A proline sits in a loop just ahead of a helix in this target, a UPF0033 domain-containing protein from Actinomycetota, with a cysteine on one side and a leucine on the other. The binder was a 92-residue minibinder. Nothing here was measured: the structures and the binding outcomes are all computed predictions.

Target sequence: MATELDCRGKRCPLPIIELSKKIKESELGQEVLLLSDDPATAADLTAWARMTGNEFKVISTDNFLITKSN

Starting binder: GITEKDVKEFLKEFRKAMKESKSAEELFKELDKILKKFPGLSSELHKFLKSYIEEFLAFNSKEYEDNPEEWGKILVIIFKDRLYKALKEQNQ

Predicted starting complex, target first:
């Protein structure tokens, strides 16, 4: 079950900051659905996932599914 | 152009500023000063990094103040990735 995190209307890196806080509070394997419409989201999320050891995939425009993997 | 030494020194200065700053505004003023210490950064990269911080402050300073340590960590991640990407592209 994915927890929804709605960051539409927020500018990067704020959606990544909120995601990072949510992932820290989550159990391994927990999924977070991030909603974010800032065009920089994909690039910033890619950097965050690489450096933190977490995974994400693009579900649709402005929708990102993150899985806590570390 | 930039060098790997420049990237390492920039990140060292930024981490120090993050640890020593007491507010979002102080941190971003220190980042502006740090950027000026590295004139070898391309004007395009300098503008990007400065604009990123200034634009974020204009819209999100309250959110930073709620969680300054986490925000600083995220900035380091993003800046490191962008600086190393720029270094890699320059060497082609």
């Amino acid at each position: 079950m994915a927890t929804e995190l709605d960051c539409r209307g927020k500018r990067c890196p704020l959606p990544i900051i909120e995601l990072s806080k949510k992932i820290k509070e989550s159990e391994l394997g927990q999924e977070v659905l991030l909603l974010s419409d800032d065009p920089a989201t994909a690039a910033d999320l890619t950097a965050w996932a690489r450096m933190t050891g977490n995974e994400f995939k693009v579900i649709s425009t402005d929708n990102f599914l993150i899985t806590k993997s570390n | 152009g930039i060098t790997e030494k420049d990237v390492k020194e920039f990140l060292k200065e930024f981490r120090k500023a993050m640890k020593e700053s007491k507010s979002a505004e102080e941190l971003f003023k220190e980042l502006d000063k740090i950027l000026k210490k590295f004139p070898g950064l391309s004007s395009e990269l300098h503008k990007f990094l400065k604009s990123y911080i200034e634009e974020f402050l204009a819209f999100n300073s309250k959110e930073y103040e709620d969680n300054p340590e986490e925000w600083g960590k995220i900035l380091v991640i993003i800046f490191k990735d962008r600086l190393y990407k720029a270094l890699k592209e320059q060497n082609q």

That proline is the target's P13, and the starting model placed the binder's Y52, F56 and I78 against it. Helix 3 of the binder also reached the target's R11, L14 and D44, while helix 4 lay across I16, I17, A47 and M51, with salt bridges to K24, D44 and R50. Every swap below is in the binder, and each candidate was made from the running best and compared with it.

## Candidate 1

E55D with I78W sent predicted affinity sharply down, and no reliable pose emerged. E55 had formed a salt bridge with the target's R11, and I78 had rested on its P13 and D44. Aspartate has less reach and tryptophan needs much more room, so either could have been responsible.

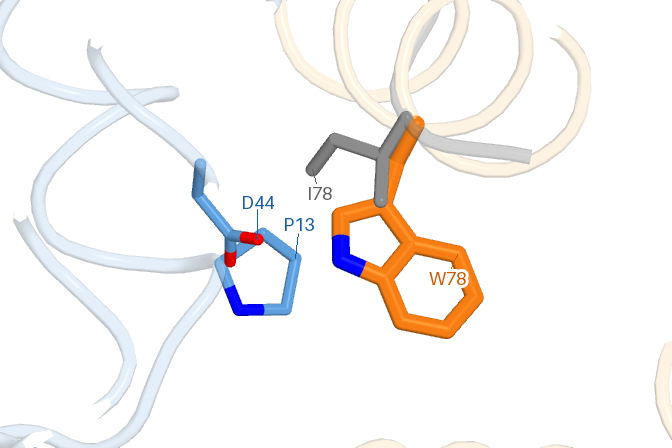
I78W, laid onto the earlier pose by the target's P13 and D44, with the old side chain gray, the new one orange and target residues blue. These views use one predicted model apiece and draw its polar contacts as dashes; the text counts only contacts that most of the models share.

## Candidate 2

For predicted binding, Y52I with E70Y was very detrimental. Y52 had hydrogen-bonded to the target's D44, while E70 had engaged its S20 and K24. Isoleucine cannot make that hydrogen bond and tyrosine cannot replace the salt bridge to K24, which may be why the complex could not be modelled with confidence.

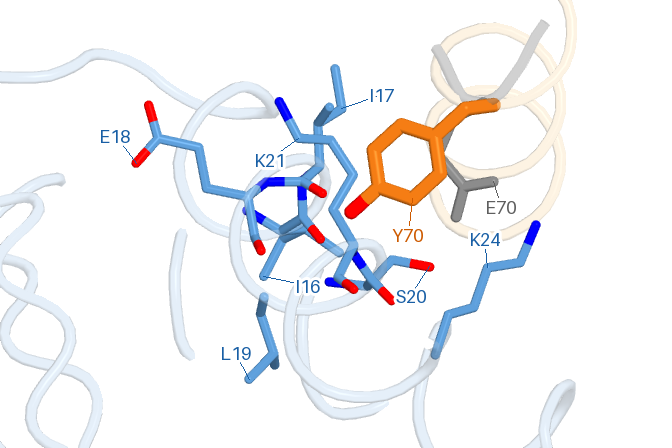
E70Y, laid onto the earlier pose near the target's I17, S20, K21 and K24.

## Candidate 3

Y52F and F59T yielded a looser predicted binder, with an uncertain pose. Phenylalanine kept the ring at 52 but lacked the hydroxyl for the target's D44. Threonine at 59 removed a ring that had leaned on the target's R11, so this was no clean test of the hydroxyl.

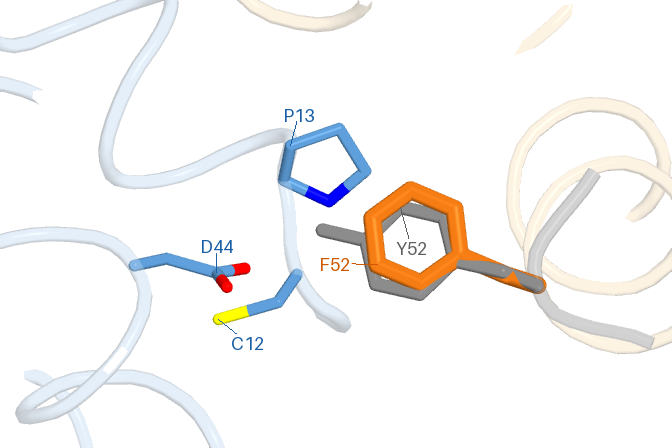
Y52F, laid onto the earlier pose by the target's C12, P13 and D44.

## Candidate 4

Predicted affinity went down with D81W and R82K, and the placement was unreliable. These neighbors on helix 4 had formed salt bridges, D81 with the target's R50 and R82 with its D44. Tryptophan gave up the charge, and lysine, though still positive, lacks arginine's forked hydrogen-bonding tip.

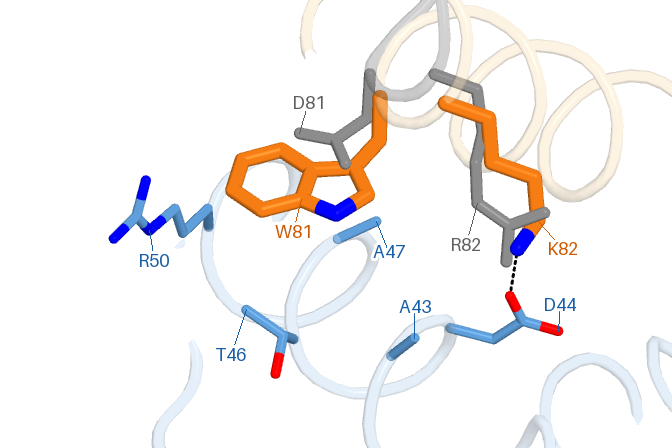
D81W and R82K near the target's D44, A47 and R50.

## Candidate 5

G1S, N60V and W71I together were highly detrimental to modelled binding, leaving no trustworthy pose. G1 had no lasting target contact, N60 only grazed the target's R11 and L14, and W71 lay on its I17. The tryptophan was the obvious suspect, but simultaneous swaps cannot establish that.

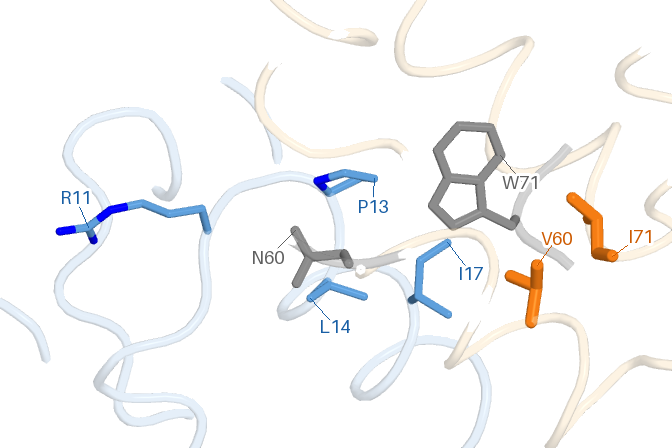
W71I and N60V near the target's R11, P13, L14 and I17.

## Candidate 6

F48E and D66P gave a tighter predicted binder, which became the running best. Neither position, one in helix 3 and one in the following loop, held a steady target contact before or after. The pose shifted, however: the binder's F59 gained the target's L14 and L75 gained its P13, while E55 lost its salt bridge to R11. Proline may have stiffened the loop, but the contacts do not show why the binder moved.

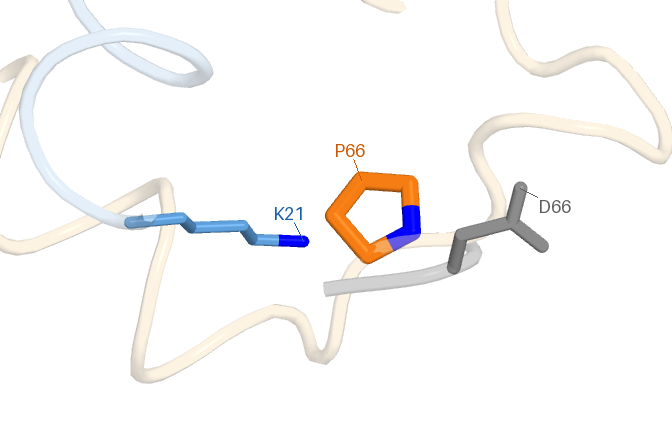
D66P and the target's K21.

## Candidate 7

Y52F with D81Y brought a steep drop in predicted affinity and no dependable pose. In the running best, Y52 covered the target's C12, P13 and D44 and still hydrogen-bonded to D44. That hydroxyl was removed again, this time alongside the charge at 81 that paired with the target's R50.

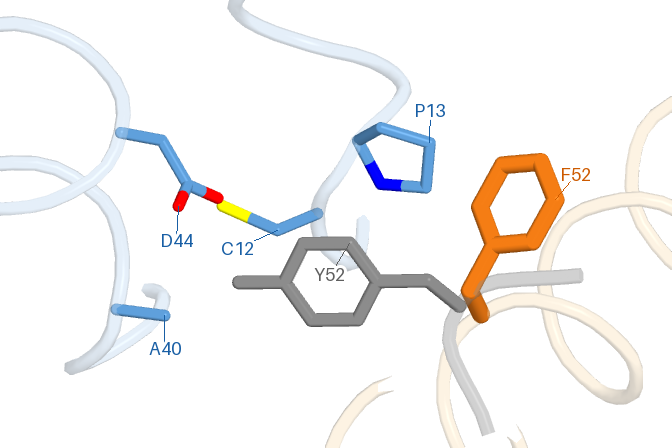
Y52F, laid onto the earlier pose among the target's C12, P13, A40 and D44.

## Candidate 8

For predicted binding, F14M with F56A was beneficial, and both were carried forward. Position 14, in the binder's first helix, stayed off the interface. F56 had been pressing on the target's I17, whereas alanine only brushed its P13 and L14. The ring was evidently dispensable here, and removing it may have let the helix settle more comfortably.

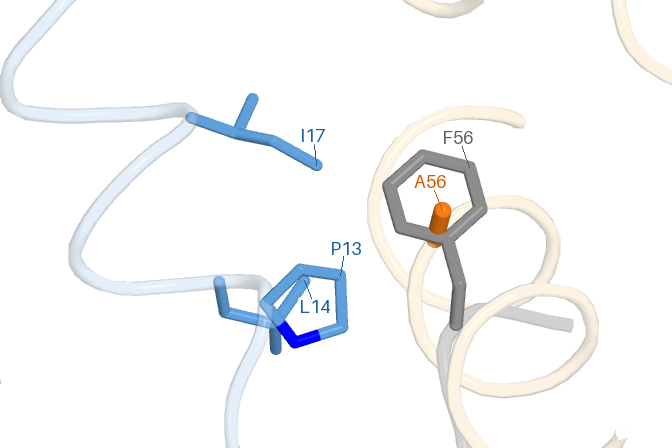
F56A near the target's P13, L14 and I17.

## Candidate 9

I74W and K85R produced a much looser predicted binder that could not be placed reliably. I74 had nestled against the target's I16, I17 and S20, while K85 scarcely reached its A43. Crowding by tryptophan seems likelier than harm from a conservative swap at the edge, though the two were not separated.

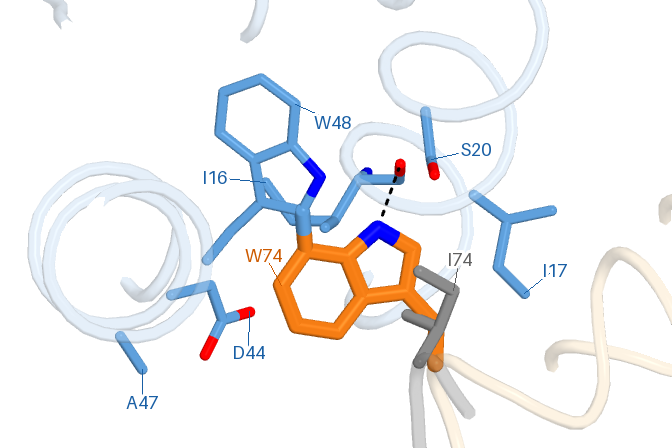
I74W among the target's I16, I17, S20, A47 and W48.

## Candidate 10

Predicted affinity fell heavily with Y52E and Y64W, and the pose was again uncertain. Glutamate replaced the ring on the target's P13 and would have brought a negative charge up to its D44, an unpromising exchange for a hydrogen bond. Y64, in the binder's loop, had only skimmed the target's K21.

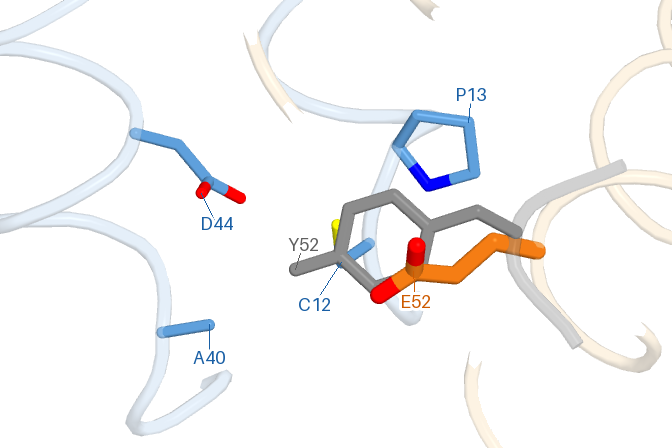
Y52E near the target's C12, P13, A40 and D44.

## Candidate 11

W71F, I77V and D81I were strongly detrimental to predicted binding, with no convincing pose. W71 had touched the target's I17, I77 its A47, W48 and M51, and D81 its A47. The first two swaps trimmed hydrophobic side chains, and the third made a polar position greasy. The old contacts do not single out a cause.

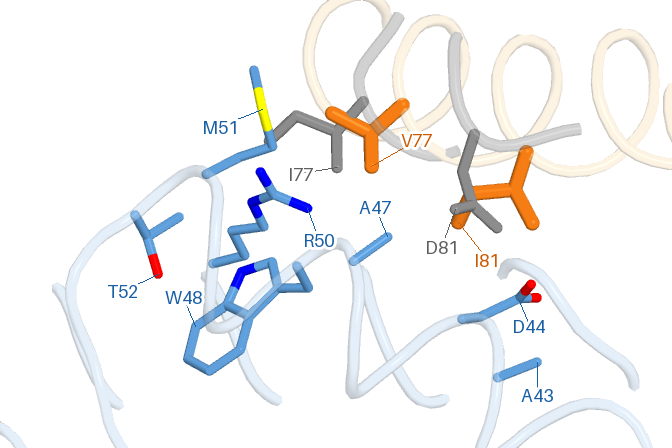
I77V and D81I near the target's A47, W48, R50 and M51.

## Candidate 12

E55R, F59Y and D81Q yielded a tighter binder in the prediction and became the new running best. Like the glutamate before it, R55 lay along the target's R11, but it added a hydrogen bond to the C12 backbone, perhaps offsetting the like charges. F59 had touched the target's L14 and E18, whereas Y59 covered L14 and I17 and hydrogen-bonded to K21. Q81 kept the contact with the target's A47. The new hydrogen bonds plausibly helped, though no one swap can take the credit.

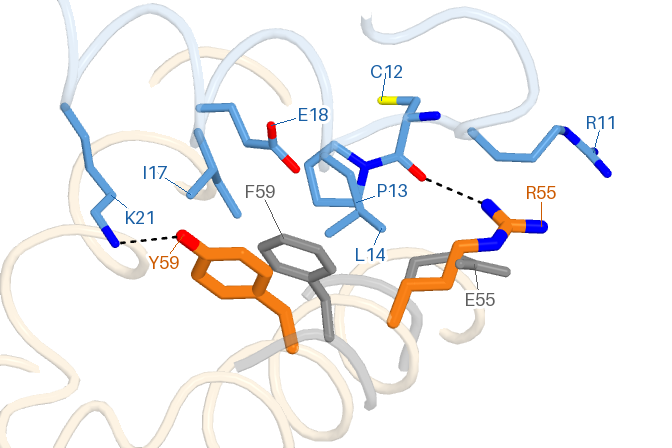
E55R and F59Y near the target's R11, C12, L14, I17 and K21.

## Candidate 13

Predicted affinity went up with W71I and I77A, and both stayed. The smaller side chains kept their partners, I71 on the target's I17 and A77 on its A47 and M51. The binder's E70 and K73 gained packing against the target's K24 and M51 respectively, while I74 lost S20, suggesting that helix 4 had reseated slightly. W71I had also been in candidate 5, so its effect may depend on context, or its companions there were at fault.

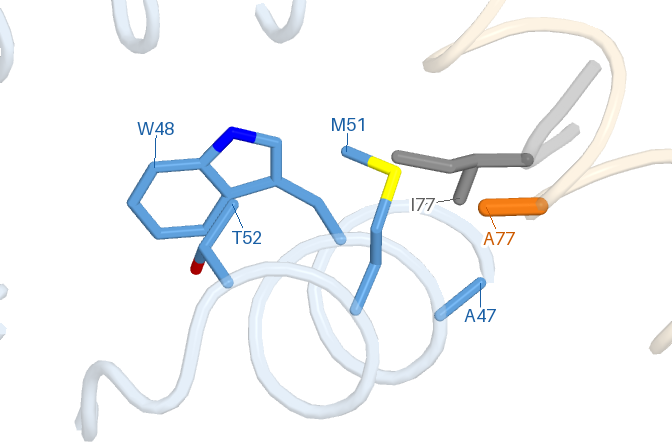
I77A near the target's A47, W48 and M51.

## Candidate 14

For modelled binding, Y52H with I71L was detrimental. Histidine kept the hydrogen bond to the target's D44 and the contact with C12 and P13, but no longer packed against D44. Leucine still met the target's I17, yet the binder's I74 lost I16 and L75 lost P13. A hydrogen bond at 52 was apparently not enough to preserve the surrounding fit.

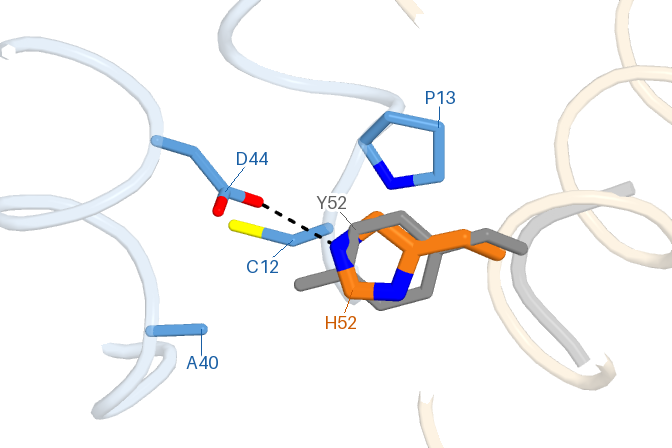
Y52H near the target's C12, P13, A40 and D44.

## Candidate 15

L57E and K80R gave a binder predicted to hold more tightly, and it took over as the running best. Position 57 had no steady target contact either way. K80 had none by this stage, but R80 lay against the target's R50, and the binder's Q81 gained contact with T46. Arginines can stack their flat ends despite sharing a charge, which may have happened here.

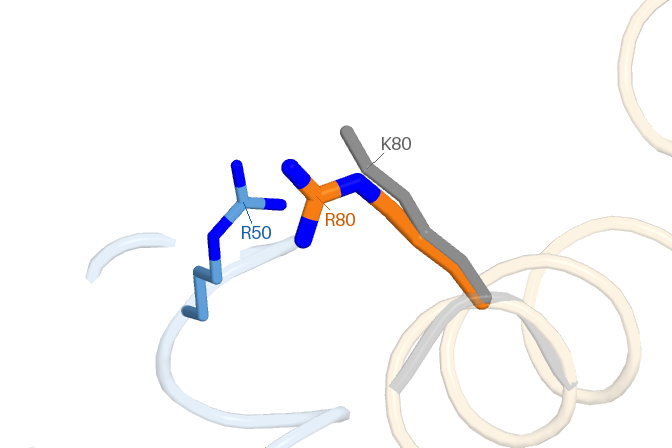
K80R and the target's R50.

## Candidate 16

I78T with Q81K pushed predicted affinity far down. I78 had packed against the target's D44, which threonine hardly reached. K81 touched the target's A43 and A47 but lacked glutamine's hydrogen bond to the A43 backbone and its contact with T46. Farther off, the binder's E63 lost its salt bridge to the target's K21 and E70 lost packing on K24, suggesting that the disturbance spread.

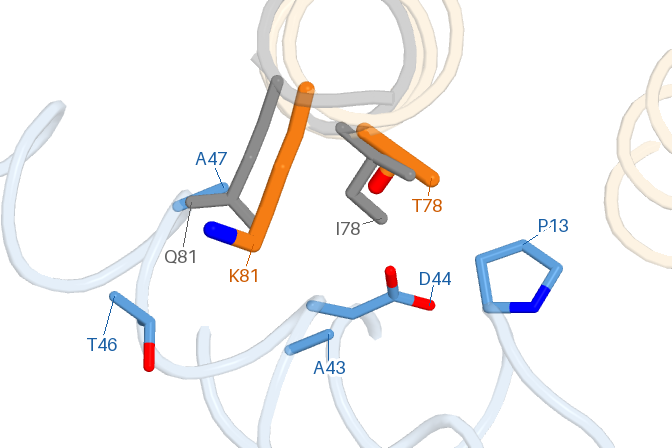
Q81K and I78T near the target's A43, D44, T46 and A47.

## Candidate 17

E70Q with L75T was detrimental to predicted binding. Glutamine retained the hydrogen bond to the target's S20 and the packing on K24, but could not form the salt bridge. The shorter, more polar T75 lost the target's P13, and the binder's A77 came off A47. Either the missing charge or the reduced hydrophobic cover could account for the decline.

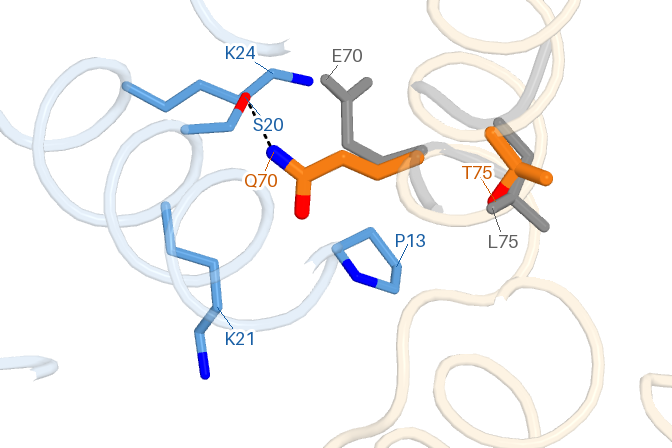
E70Q and L75T near the target's P13, S20 and K24.

## Candidate 18

A56Q and I71P yielded a far looser predicted binder. Q56 reached the target's I17, which alanine had only grazed, but P71 lost its hold on that same residue. Pairing with the target's K21 passed from the binder's E63 to E65. Proline lacks a backbone hydrogen-bond donor and may have distorted helix 4, though renewed bulk at 56 could also have contributed.

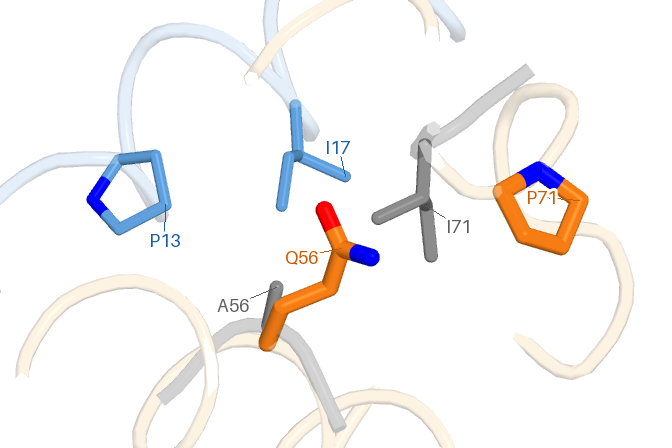
A56Q and I71P near the target's P13 and I17.

## What this target wants

Candidate 15 was the overall best, with a confidently modelled interface and far better predicted binding than the start. It carried F14M, F48E, E55R, F56A, L57E, F59Y, D66P, W71I, I77A, K80R and D81Q.

Final binder: GITEKDVKEFLKEMRKAMKESKSAEELFKELDKILKKFPGLSSELHKELKSYIERAEAYNSKEYEPNPEEIGKILVAIFRQRLYKALKEQNQ

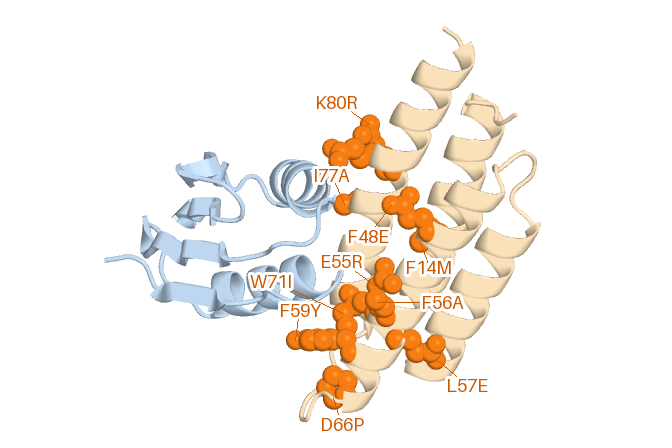
The whole final complex, with the target pale blue, the binder pale orange and side chains that differ from the start as orange spheres.

The predictions favor tyrosine at binder position 52, its ring on the target's C12 and P13 and its hydroxyl bonded to D44. Every candidate that replaced it did worse, though each also carried another swap. Around it, they favor medium-sized aliphatic side chains in the binder: L75 on P13, I71 and I74 on the I16 and I17 patch, and I78 against D44. Y59 supplied a ring over the target's L14, I17 and E18, while alanine sufficed at 56 and 77.

At the rim, the models favor complementary charges, with the binder's E63, E70 and R82 pairing with the target's K21, K24 and D44 respectively. They also favor long polar side chains that reach the target's backbone, R55 to C12 and Q81 to A43. Like charges were tolerated where the binder's R55 and R80 packed along the target's arginines.

Since swaps always came in groups, the warnings are inferences. The predictions argue against tryptophan at 74 or 78, threonine at 75 or 78, proline at 71, large hydrophobic residues or lysine at 81, and giving up either the negative charge at 70 or the tyrosine at 52.